The starting design is a 63-residue helical minibinder that lays its first and third helices against the target, the archaeal small ribosomal subunit protein uS8.

Target sequence: MTIITLNDALSTIKNYEVLGKEGCAIRPSSKLLIEVLKIFQKNNYIGDFEVIETVPGGEIKINLAHRINNCGVVKPRFYAKNNALMQWEMRYLPSMNFGLLVISTSKGIMTHKEAKENNLGGTLLAYIY

Starting design: PSFMDAIAAHIMENGPDYEAYAAFVRRFARENPEKIRDHVRRRIRFNAEQFGGDADELLREIQ

Here is the predicted structure of the unmutated complex.
């Protein structure tokens, strides 16, 4: 693996989940990817993950928990106003409160629910359910 | 498509409704018995439990 985008990382995670693998390795690491994975872990979609700095460009080893039906990047990257988050939830997620969207806001990367609670809009990055 | 991909598509279209999910799983398993592998069974169990259904009953029906 040379350079991997968020899209490539989430595609790899989904593919490994489809195959029933117990873990996957992503190269290179990036700050963006780490923040997305923290959200996935906090919401019980994946197990623990480890960032390994001794590999050129970094590597992330992820324990898969077999709890992902689907995930991916939002394309294109849309800016969503706070009051439009419900519409985007309905477009990418199966139902209200099932799954989550990852959003980059002025206050950081968070879930769509966190953004709504803080009256923030932001750029849609990813979905998972 | 794989059974796992079909599960994801079903959930996207129908939401977390257990009765719809169980009907889908029974049909797909009947039509594609060779695709009922261990990791697929684990996924079926997890989703059935998450949707409030009887996972043991469903898994017995697709054996």
């Amino acid at each position: 693996m040379t350079i991997i985008t968020l899209n490539d990382a989430l595609s790899t995670i989904k593919n490994y989940e489809v195959l029933g693998k117990e873990g996957c390795a992503i190269r290179p690491s990036s700050k963006l990817l780490i923040e997305v994975l923290k959200i996935f872990q906090k919401n019980n979609y994946i197990g623990d993950f480890e960032v390994i700095e001794t590999v050129p460009g970094g590597e992330i080893k992820i324990n898969l928990a077999h709890r992902i039906n689907n995930c991916g990047v939002v394309k294109p990257r849309f800016y969503a106003k706070n009051n439009a988050l419900m519409q985007w939830e309905m477009r990418y997620l199966p139902s209200m409160n099932f799954g989550l969207l990852v959003i980059s806001t002025s206050k950081g990367i968070m879930t769509h629910k966190e953004a709504k609670e803080n009256n923030l809009g932001g750029t849609l990055l990813a979905y998972i359910y | 498509p794989s059974f796992m991909d079909a599960i994801a598509a079903h959930i996207m279209e129908n939401g977390p409704d257990y009765e719809a999910y169980a009907a889908f799983v029974r049909r797909f398993a009947r039509e594609n018995p060779e695709k009922i592998r261990d990791h697929v069974r684990r996924r079926i169990r997890f989703n059935a439990e998450q949707f409030g259904g009887d996972a043991d009953e469903l898994l017995r029906e697709i054996q």

On binder helix 1, M4 touches the target's V18, while A8, I11 and M12 cover target N69, Y129 and the loop around P94. On helix 3, R43 forms a salt bridge with target E17, F46 rests on target R67, and N47 hydrogen-bonds to target N69. Binder P16, Q50 and F51 gather around target F98.

All structures and binding effects here are computed predictions, not experimental measurements. Each candidate is compared with its parent, the best design up to that point.

What does M4G do to binder helix 1? Predicted binding is much weaker, and no reliable pose emerges. Glycine removes the side chain that touched target V18 and favors helices poorly; either could explain the loss.

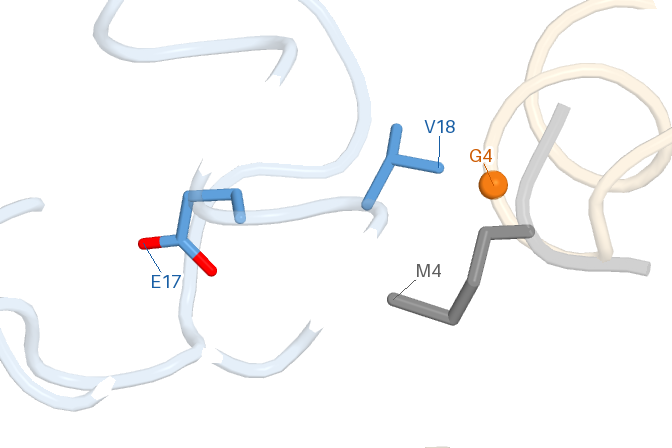
M4G overlaid on the parent's pose near target E17 and V18, with the old side chain gray, the new one orange and target residues blue. Each close-up shows one of several predicted models, with close polar atoms joined by dashes; a bond that most other predictions lack is treated as absent in the text.

How does G15P fare in the loop after helix 1? It is computed to be unfavorable. Glycine only grazes target P94, and proline makes no lasting contact. Binder H39 shifts its contacts, while M12 loses target Y92 and P16 loses target F98, suggesting that the stiffer loop displaces its neighbors.

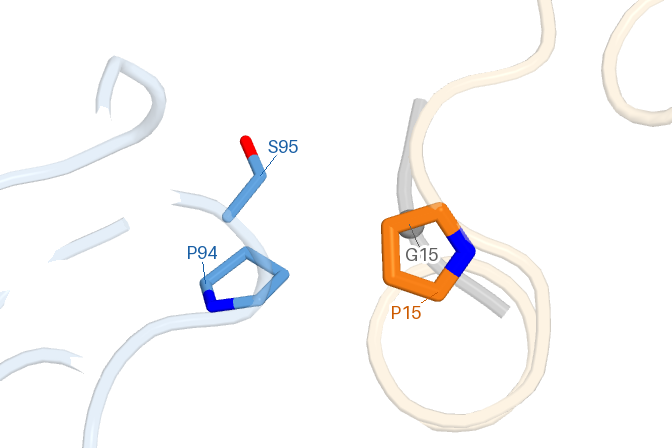
G15P beside target P94 and S95.

What follows from M4L+M12E? The pair is predicted to be highly damaging, leaving no dependable pose. Binder M12 lay against target Y92, L93, P94 and Y129, a largely nonpolar patch that probably suits a charged glutamate poorly. Neither substitution is tested alone, so the blame cannot be assigned.

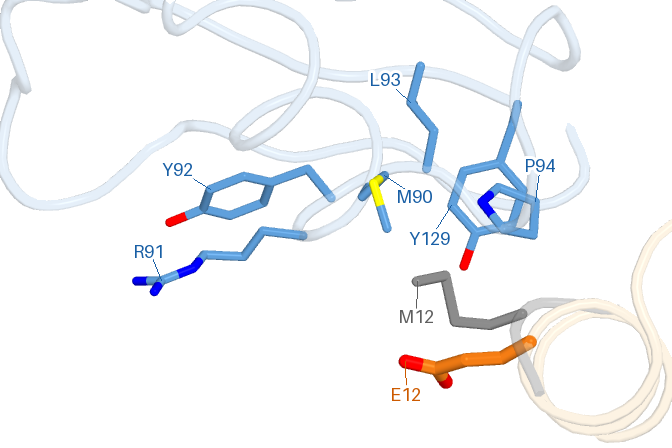
M12E near target Y92, L93, P94 and Y129.

How does the binder respond to M4K? The substitution is expected to reduce affinity sharply, and the candidate cannot be placed with confidence. Lysine is long and flexible like methionine, but its charged tip may be costly beside the target's nonpolar V18.

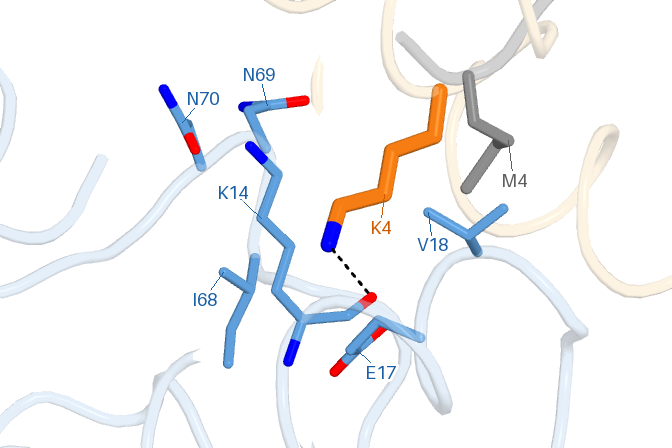
M4K near target K14, E17 and V18.

What happens with I11L on helix 1? Predicted binding is stronger, and this candidate becomes the parent. Leucine keeps isoleucine's contacts with target P94, F98 and Y129 and adds N69. Binder M4 now also reaches target K14, E17 and I68, although A8 loses target N69 and H39 loses its hold on target V18 and L19. Leucine branches farther from the backbone, which may let the helix seat more snugly.

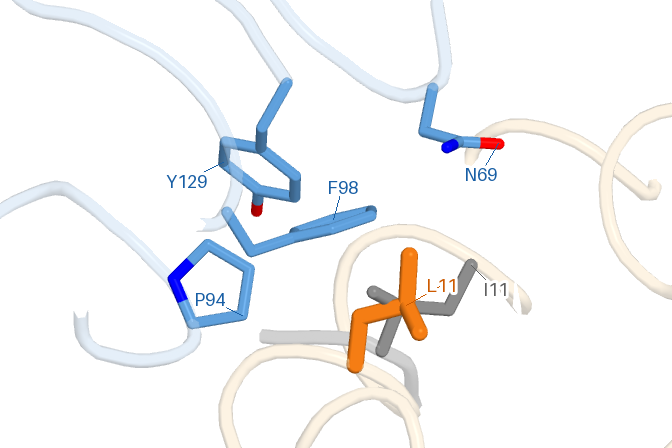
I11L among target N69, P94, F98 and Y129.

Where does M4F+L11I lead? The combination is predicted to be deleterious. Methionine spanned target K14, E17, V18, I68 and N69, whereas phenylalanine touches only E17 and V18. The restored isoleucine has the same partners as leucine, so the visible loss is at position 4, though both substitutions may contribute.

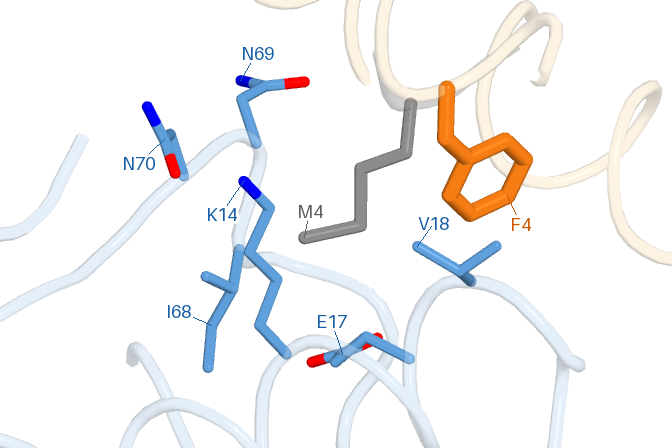
M4F near target K14, E17, V18, I68 and N69.

What is the effect of F46W on helix 3? In this parent it is computed to be strongly unfavorable. Phenylalanine rested on target R67, but the tryptophan candidate has no trustworthy pose, so there are no new contacts to explain the result.

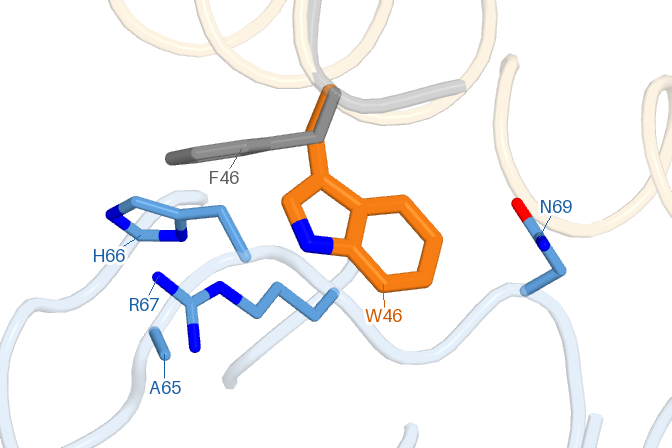
F46W overlaid on the parent's pose near target H66 and R67.

And what of M4R+F46W? Predicted binding is far weaker, again without a settled pose. Arginine brings a charge to the binder position that lay against target V18 and I68. Since F46W alone already does great harm in this parent, arginine's share is unknown.

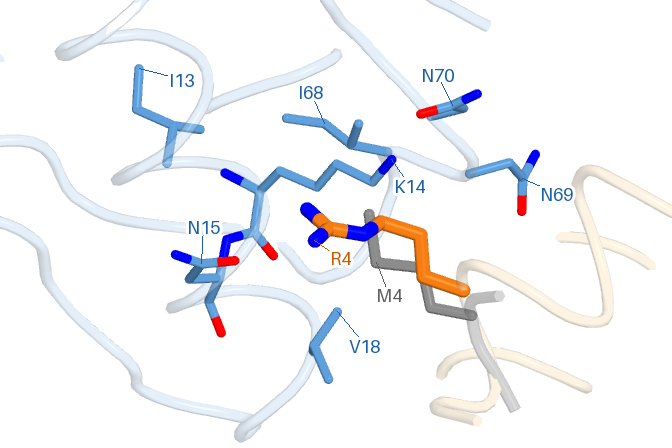
M4R overlaid on the parent's pose near target K14, V18 and I68.

What comes of H10F on helix 1? It is predicted to be severely damaging, with no reliable placement of the binder. The histidine has no steady contact with the target, so the interface does not explain this. An effect on the binder's own fold is one possibility.

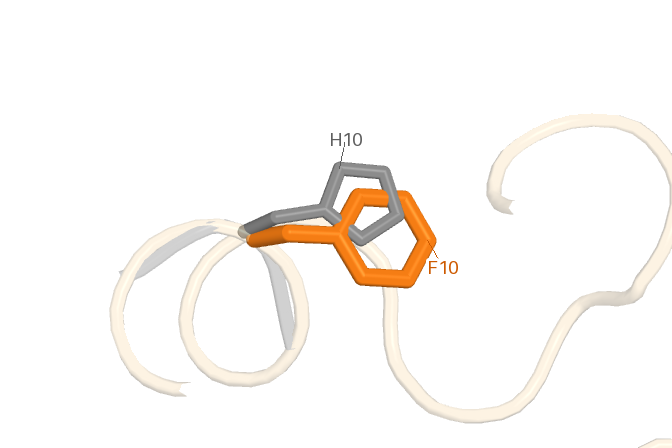
H10F overlaid on the parent's pose, with no target residue close enough to draw.

How does A8N compare with the parent? It is expected to reduce affinity. Alanine sits against target N70 and hydrogen-bonds through its backbone to target Y129. Asparagine also touches N70 and bonds to Y129, but binder M4 loses target K14. The larger side chain may nudge the helix out of position.

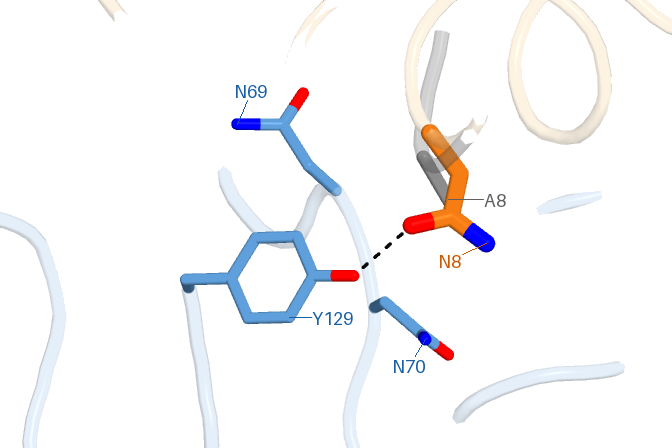
A8N beside target N69, N70 and Y129.

What does M4F do on its own? The substitution is computed to be very unfavorable. Of methionine's partners, the ring keeps only target V18, and binder R43 trades a hydrogen bond to the target's E17 backbone for one to H66. A rigid ring seems unable to follow this surface. The contacts do not make clear why the predicted loss is larger here than alongside L11I.

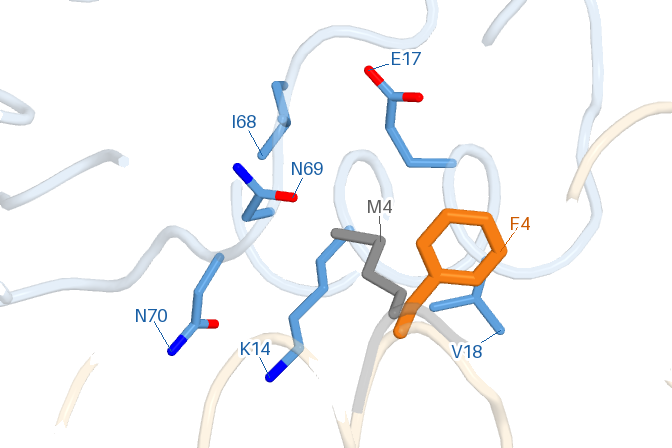
M4F near target K14, E17, V18 and I68.

How does a different ring, M4H, behave? Predicted binding is weaker. Histidine touches target E17 and V18 but misses K14, I68 and N69. Binder A8 loses its backbone hydrogen bond to target Y129, and new bonds from H39 and R43 apparently do not compensate.

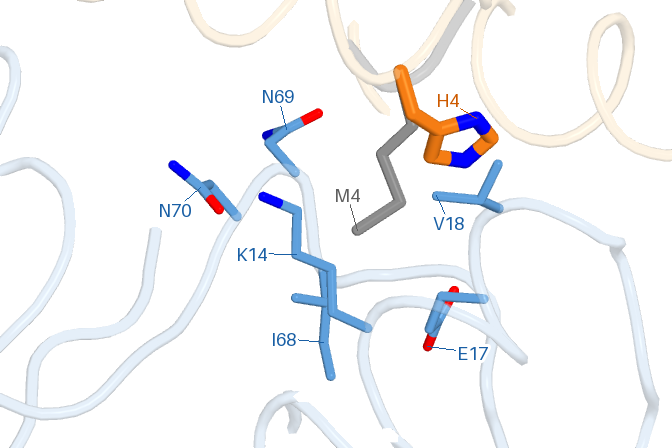
M4H near target E17, V18, I68 and N69.

What about Q50H on helix 3? It is predicted to be strongly deleterious, and no convincing pose is found. Glutamine lay against target F98. The shorter, stiffer histidine may fit that spot poorly, but without a pose this remains a guess.

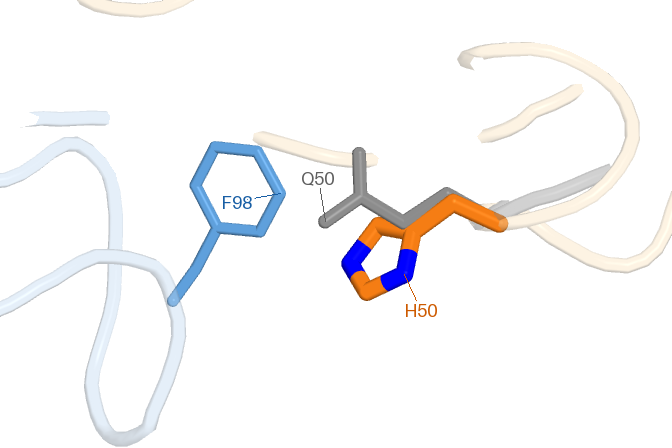
Q50H overlaid on the parent's pose beside target F98.

What results from M4Q? This substitution is expected to reduce affinity. Glutamine keeps target V18 and hydrogen-bonds to the target backbone at E17 and I68, yet methionine's broader packing is gone, as is the bond from binder A8 to target Y129. Nonpolar coverage appears to be worth more here than added hydrogen bonds.

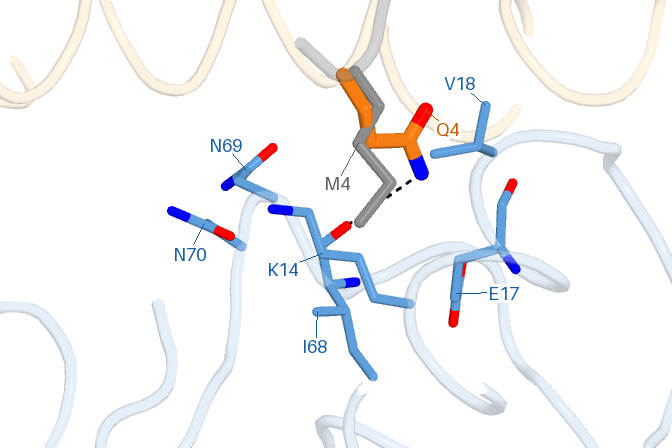
M4Q near target E17, V18 and I68.

How does the pair S2Y+E19P perform? It is predicted to be advantageous, and both substitutions pass into the new parent. Near the binder's N-terminus, serine hardly reaches target V18, whereas tyrosine lies against target V18 and L19, plausibly shielding their nonpolar surfaces. Binder position 19, in helix 2, has no steady target contact before or after, though proline could affect the fold. The pair shares the credit, since neither is tested alone.

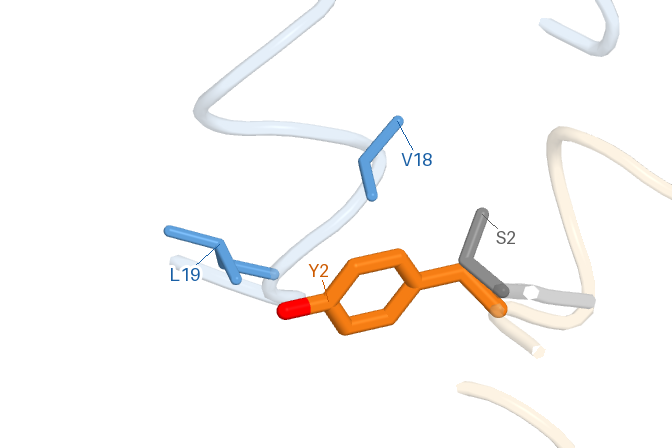
S2Y beside target V18 and L19.

What does F46W do in this parent? It is expected to enhance affinity and is kept. Tryptophan retains phenylalanine's contact with target R67, and its larger ring system also reaches target N44. The same substitution was predicted to be very harmful before S2Y+E19P, so its value seems to depend on the rest of the binder, in a way the contacts do not reveal.

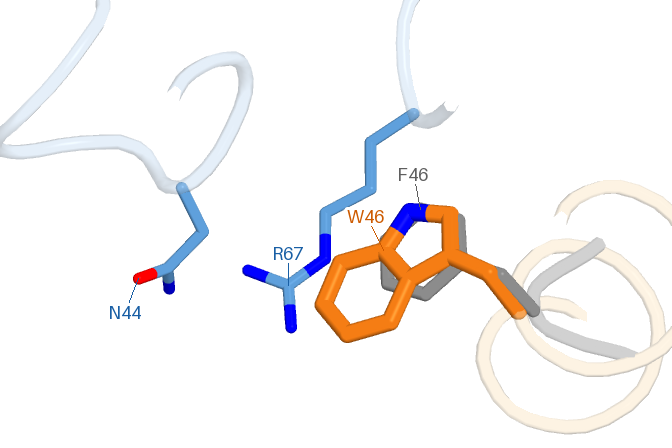
F46W beside target N44 and R67.

The best design overall carries S2Y+I11L+E19P+F46W. Its predicted binding is far stronger than that of the starting design, and its interface is modelled with confidence.

Final design: PYFMDAIAAHLMENGPDYPAYAAFVRRFARENPEKIRDHVRRRIRWNAEQFGGDADELLREIQ

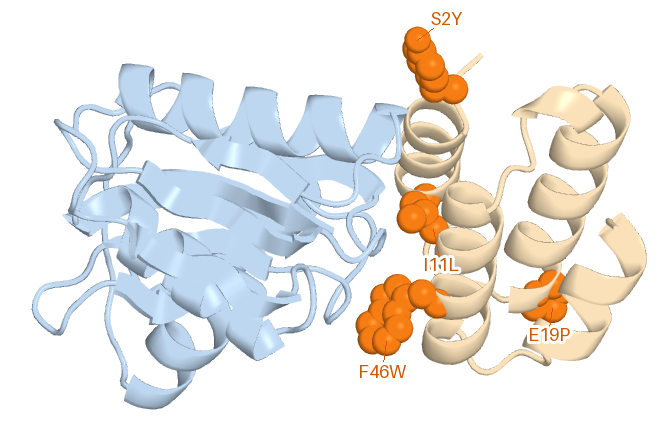
The final complex, with the target pale blue, the binder pale orange and side chains that differ from the start as orange spheres.

Against this target, the predictions favor mostly nonpolar side chains along binder helix 1. Position 4 does best with flexible methionine, spread over target K14, E17, V18, I68 and N69; glycine, lysine, glutamine, histidine and phenylalanine all fare worse. Small alanine suits position 8, beside target N70 and Y129. Leucine at 11 and methionine at 12 cover the patch around target P94 and Y129, and tyrosine at 2, introduced together with proline at 19, extends the coverage to target L19.

On helix 3, the favored design pairs R42 and R43 with target E22 and E17, bonds N47 to target N69 and rests F51 on target F98, although none of these positions is varied. Position 46 holds an aromatic ring against target R67, with tryptophan preferred only once S2Y+E19P is present. The predictions also argue against proline at binder position 15, phenylalanine at 10 and histidine at 50, and suggest caution with a charge at 12.